# Nanobody mutations at the surface of a bacterial PilT domain protein

Target, a bacterial PilT domain protein: MKLLLDTHVLIWVFDGSADLATTAKEVIADGRNEVFVSAVTAWEIAIKRSLGKLELRGDYQRGLTLYRFTPLAISTEHALATETLPPHHADPFDRLLIAQATLEGLTIISRDARFADYGVELIKA

Starting binder, a 126-residue nanobody (VHH): EVQLLESGGGEVQPGGSLRLSCAASGFTFSSYVMSWYRQAPGKQREWVSTIVPLGVTYYAESVKGRFTISRDNAKNTLYLQMSSLRAEDTAVYYCAAELLLRRVDKPPPGEPDEYWGQGTLVTVKP

Numbering is sequential along each chain and follows no antibody scheme. Every structure and binding effect described here is a computational prediction, not a measurement.

The site combines hydrophobic side chains with charged neighbors. The binder's CDR2 lies against target Lys25, Ile28, Ala29, Leu66, Tyr67 and Arg68. CDR3 shares Leu66 and Tyr67 and also reaches target Phe14, Arg62 and the strand from Glu55 to Arg57. CDR1 meets target Asp15 and Leu66. Each step mutates the running best, initially the starting binder, and is compared with it.

## CDR2 beside target Tyr67

The V52I variant is assessed first, and its predicted binding is weaker than that of the running best. Binder Val52 packs against target Leu66 and Tyr67. Isoleucine keeps valine's branch next to the backbone and adds a carbon, which may fit poorly here. The variant cannot be placed reliably, so this remains an inference.

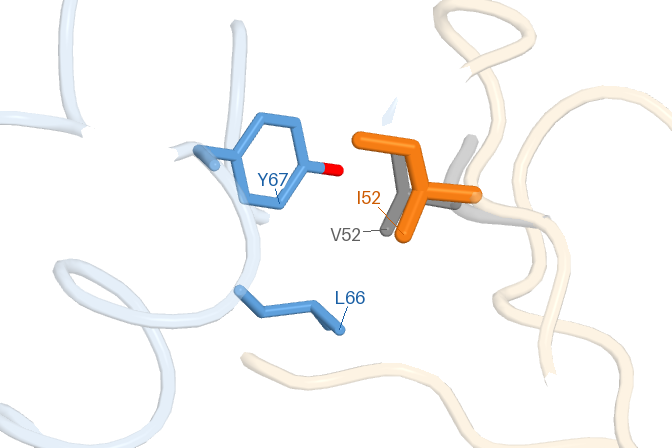
V52I is shown with the old side chain in gray, the new one in orange and target Leu66 and Tyr67 in blue. Throughout, dashed lines are the polar contacts of just the one model drawn; some don't hold up in repeat predictions, and the text doesn't count them.

Carrying P53G, the modelled complex appears far less stable than the running best. Binder Pro53 only grazes target Val13, Phe14, Gly16 and Tyr67, and the variant's position is uncertain. Such light contacts hardly explain so large a loss. Proline may instead hold CDR2 in a shape that flexible glycine cannot maintain.

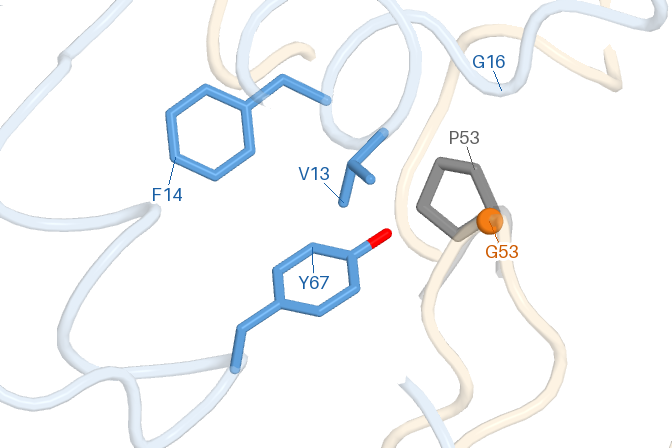
P53G is shown with target Val13, Phe14, Gly16 and Tyr67.

## CDR3 and CDR1 around target Phe14 and Asp15

If L101D is engineered into this binder, the target is predicted to find it a far looser partner. Binder Leu101 rests against target Phe14, Asp15, Leu54 and Leu56, and no dependable binding geometry emerges with aspartate. A negative charge is probably costly to bury among mostly hydrophobic neighbors, especially beside another acid.

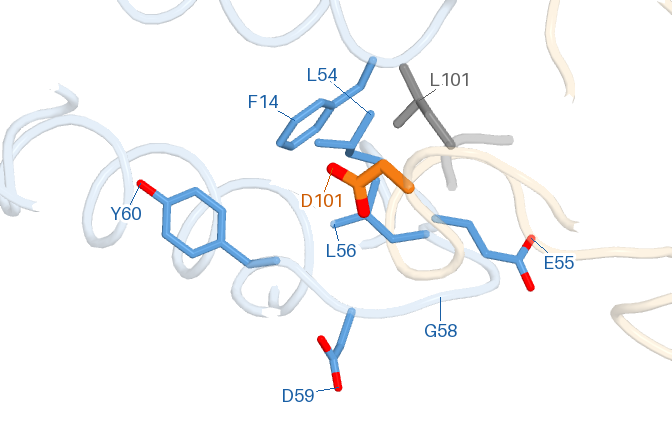
L101D, laid onto the earlier design's pose, is shown with target residues including Phe14, Leu54, Leu56 and Asp59.

Taken alone, the L101N variant is expected to bind far less tightly than the running best. It too has no clear placement. Asparagine is neutral and close to leucine in size, so charge cannot be the whole problem at this position. Target Phe14, Leu54 and Leu56 seem to need a nonpolar partner.

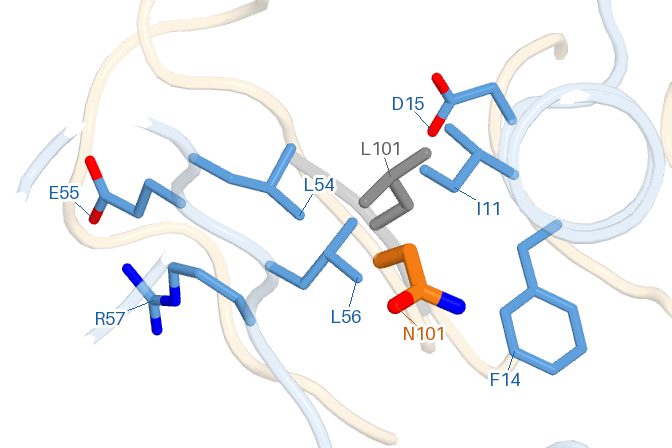
L101N is shown with target residues including Ile11, Phe14, Asp15, Leu54 and Leu56.

For the S30Y variant, computed binding is on par with that of the running best. Binder Ser30 brushes target Gly16, and tyrosine only skims Asp15 and Gly16. Elsewhere, binder Arg103 gains packing against target Ile11, with no net benefit. Position 30 appears too peripheral to make use of a ring, and serine stays.

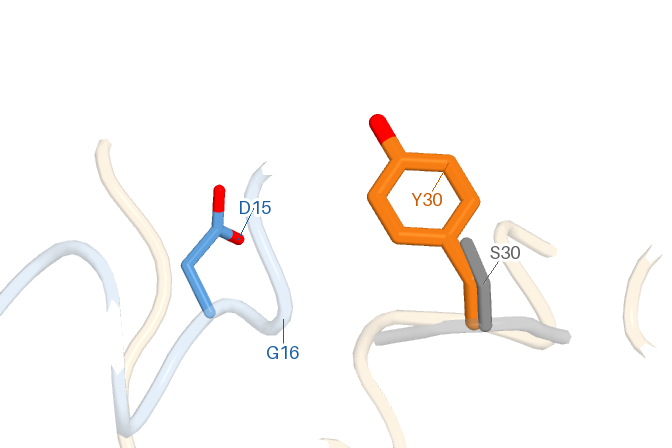
S30Y is shown beside target Asp15 and Gly16.

With R102N, the complex appears less stable in the prediction than the running best. Binder Arg102 makes a backbone-to-backbone hydrogen bond with target Glu55, while its positive charge sits near that of target Arg57. Asparagine removes the possible repulsion, but arginine seems to contribute more than it costs. The variant's structure is too uncertain to show how.

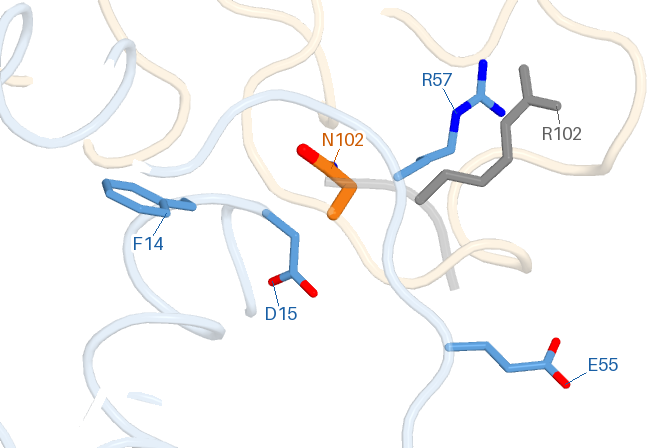
R102N is shown with target Phe14, Asp15, Glu55 and Arg57.

Engineering L101Y into the binder is predicted to make it a far looser partner. No trustworthy arrangement replaces leucine's packing against target Phe14, Asp15, Leu54 and Leu56. Tyrosine offers nonpolar surface, but it is longer, flat and tipped with a hydroxyl. Together with aspartate and asparagine, it suggests that this spot selects for both shape and hydrophobicity.

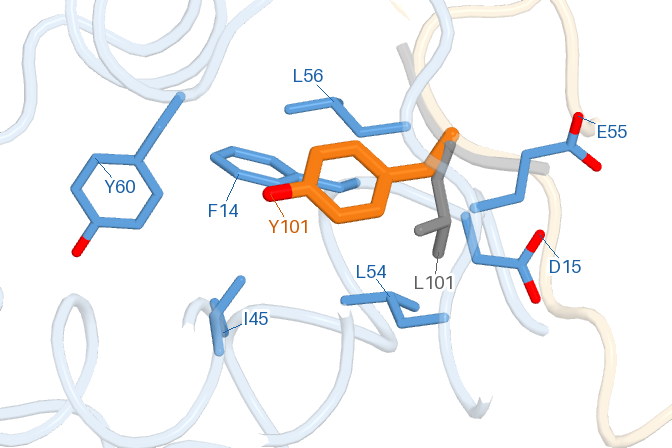
L101Y is shown with target residues including Phe14, Ile45, Leu54, Leu56 and Tyr60.

## CDR2 and CDR1 along the target helices and the Gly16 loop

On its own, L54V is expected to leave binding less tight than in the running best. Binder Leu54 lies against target Lys25, Ile28 and Tyr67, and its backbone hydrogen-bonds to Tyr67. Valine is also hydrophobic but may be too short to span these residues. Its own contacts cannot be assigned with confidence.

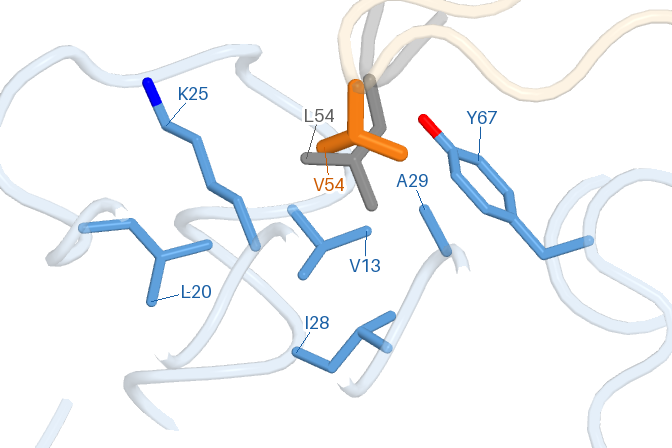
L54V is shown with target Val13, Leu20, Lys25, Ile28, Ala29 and Tyr67.

This step assesses S31K, whose predicted binding is weaker than that of the running best. Binder Ser31 hydrogen-bonds to the backbone of target Asp15. Lysine could in principle pair with the Asp15 side chain, but no reliable complex supports that. A long, charged side chain may be hard to accommodate so near the target's backbone.

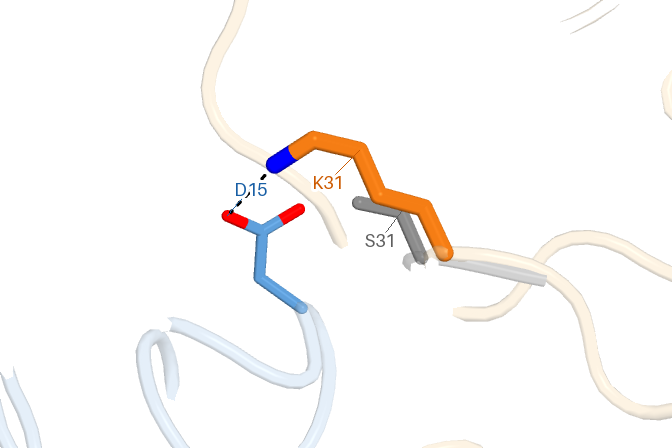
S31K is shown beside target Asp15.

Carrying P53I, the computed complex appears less stable than the running best. Proline's faint contacts with target Val13, Phe14, Gly16 and Tyr67 give way to an unresolved placement. The loss is smaller than with glycine, perhaps because isoleucine restricts the backbone somewhat. The starting binder remains the running best.

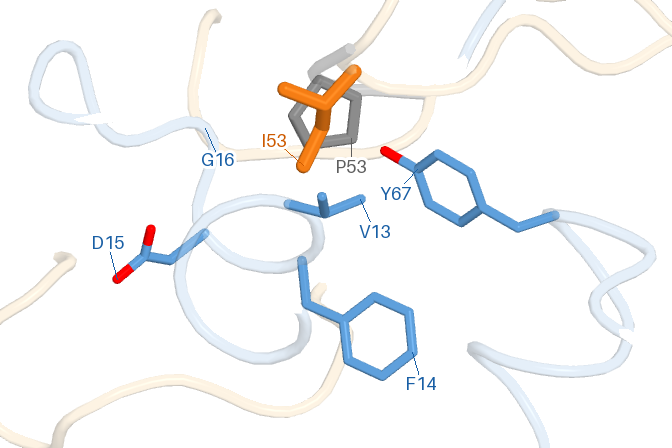
P53I is shown with target Val13, Phe14, Asp15, Gly16 and Tyr67.

If V52L is built into this binder, the target is predicted to find it a tighter partner. Leucine packs against target Leu66 and Tyr67, as valine does, and the gains appear elsewhere. Binder Leu54 reaches target Leu20, binder Val56 meets target Tyr67, and binder Ser31 adds a hydrogen bond to the side chain of target Asp15.

Isoleucine has the same mass and fares worse, so shape is the likely difference. Branching farther from the backbone may let the loop settle more closely. V52L is carried forward.

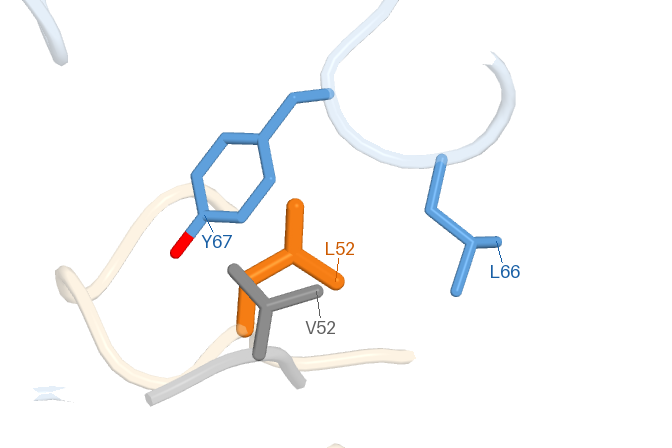
V52L is shown against target Leu66 and Tyr67.

## CDR3 on the target strand

Taken alone, R102Y is expected to loosen binding relative to the running best. In the V52L background, binder Arg102 packs against target Asp15 and pairs its backbone with that of target Arg57. Tyrosine keeps both interactions and removes the like charge.

Elsewhere, binder Leu54 loses target Leu20, binder Glu111 loses target Arg57, and binder Leu100 loses a backbone hydrogen bond with target Asp59. Since neither neutral replacement helps, arginine may support the wider arrangement of the loops. It stays.

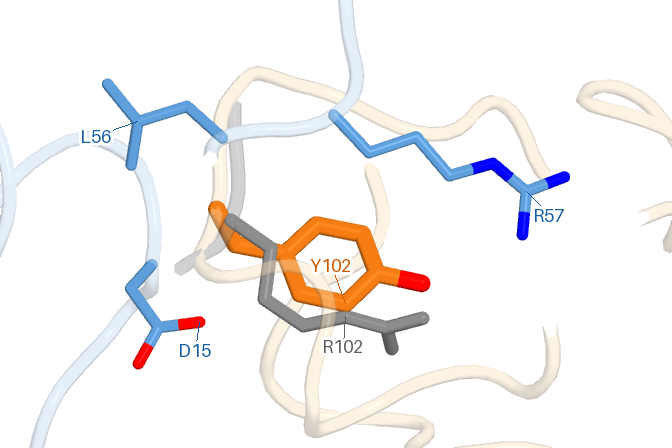
R102Y is shown with target Asp15, Leu56 and Arg57.

## Around target Leu66, Asp15 and Arg62

For the V33A variant, predicted binding is stronger than that of the running best. Binder Val33 presses on target Leu66, whereas alanine scarcely reaches it. Binder Tyr58 shifts its hydrogen bond from the backbone of target Leu66 to that of Tyr67, and binder Glu98 gains packing against target Arg62 as binder Leu100 loses it. These exchanges do not clearly explain the gain, although a smaller side chain may relieve crowding. The running best becomes V52L+V33A.

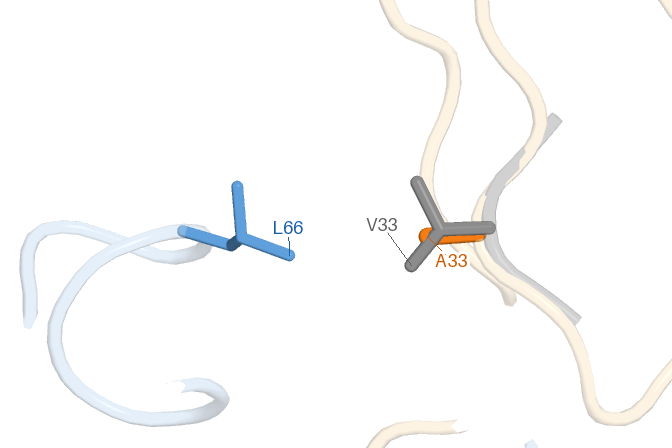
V33A is shown beside target Leu66.

With S31G, the modelled complex appears about as stable as the running best. Binder Ser31 hydrogen-bonds to both the backbone and side chain of target Asp15, while glycine only brushes Phe14 and Asp15. Binder Tyr58 regains its bond to the target Leu66 backbone, and binder Leu100 loses packing against target Gly63 and Leu66. Given the lysine result, small size may matter more here than hydrogen bonding. Serine is kept.

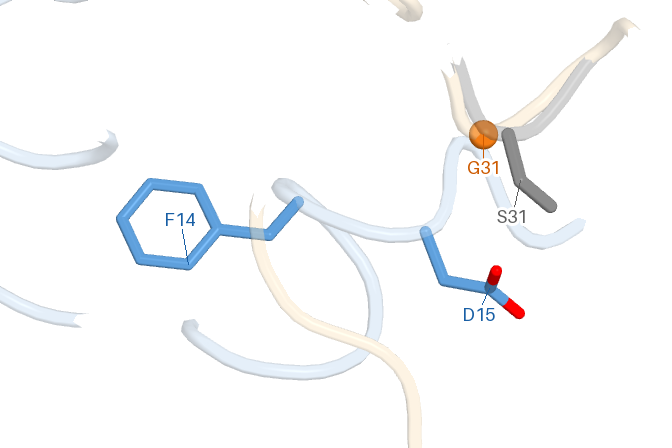
S31G is shown with target Phe14 and Asp15.

Introducing E98Q is predicted to give the target a tighter partner. Binder Glu98 packs against target Arg62 and forms a salt bridge with it, and glutamine keeps only the packing. Next door, binder Leu99 gains contact with target Gly58 and a hydrogen bond from its own backbone to Arg62, while binder Leu100 again packs against Arg62. Giving up the salt bridge may free the arginine to engage more of CDR3. The running best becomes V52L+V33A+E98Q.

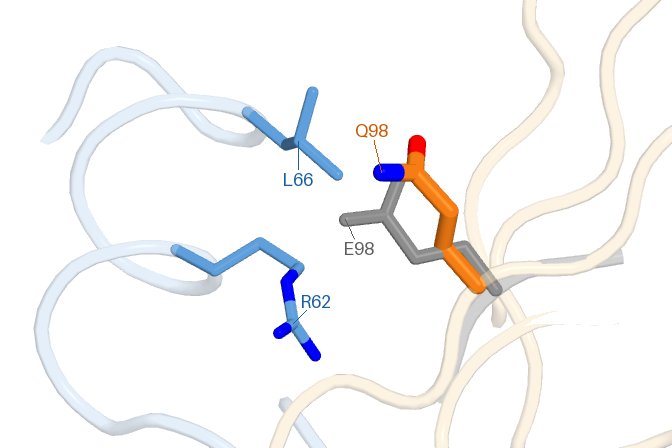
E98Q is shown with target Arg62 and Leu66.

By itself, Y58W is expected to leave binding about as tight as in the running best. Both rings lie against target Arg68. Tyrosine hydrogen-bonds to the backbone of target Tyr67, and tryptophan to that of Leu66. Binder Glu111 also gains contact with target Arg57. The two aromatics seem to do equivalent jobs, and tyrosine stays.

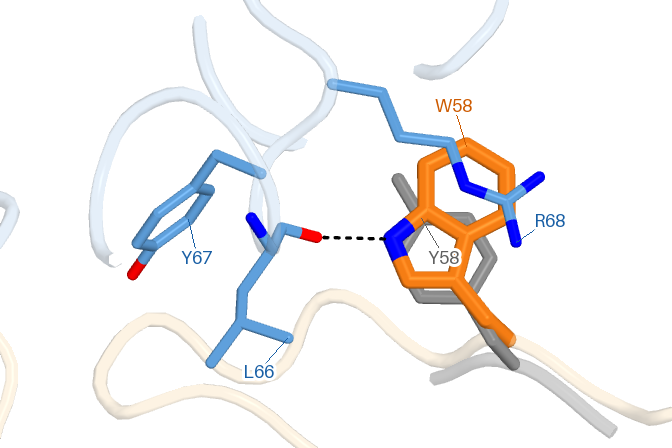
Y58W is shown with target Leu66, Tyr67 and Arg68.

## The whole interface

The best design overall is V33A+V52L+E98Q. It is predicted to bind far better than the starting binder, and its interface is modelled with confidence.

Final sequence: EVQLLESGGGEVQPGGSLRLSCAASGFTFSSYAMSWYRQAPGKQREWVSTILPLGVTYYAESVKGRFTISRDNAKNTLYLQMSSLRAEDTAVYYCAAQLLLRRVDKPPPGEPDEYWGQGTLVTVKP

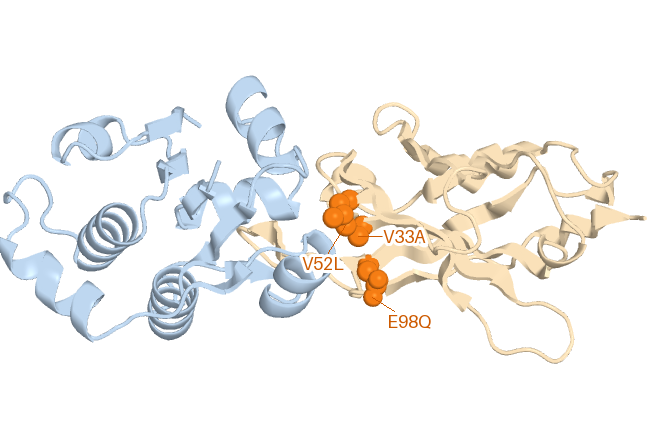
The whole final complex is shown with the target in pale blue, the binder in pale orange and the side chains that differ from the start as orange spheres.

The predictions favor a binder built around well-fitted leucines. In CDR2, Leu52 covers target Leu66 and Tyr67, while Leu54 reaches target Val13, Leu20, Lys25, Ile28 and Tyr67, with proline preferred between them. In CDR3, Leu101 packs against target Phe14, Leu56 and Gly58 to Tyr60, and Leu100, never mutated here, spans target Phe14 and the helix bearing Leu66. Backbone hydrogen bonds tie binder Leu100, Arg102 and Val104 to target Asp59, Arg57 and Glu55, respectively.

Around this core, the predictions favor a small residue at binder position 31, alanine over valine at 33, glutamine over glutamate at 98 and arginine at 102. Position 58 accepts tyrosine or tryptophan, and position 30 serine or tyrosine. They most strongly disfavor glycine at 53 and aspartate, asparagine or tyrosine at 101. They also weigh against isoleucine at 52 or 53, the shorter valine at 54, lysine at 31, and asparagine or tyrosine at 102.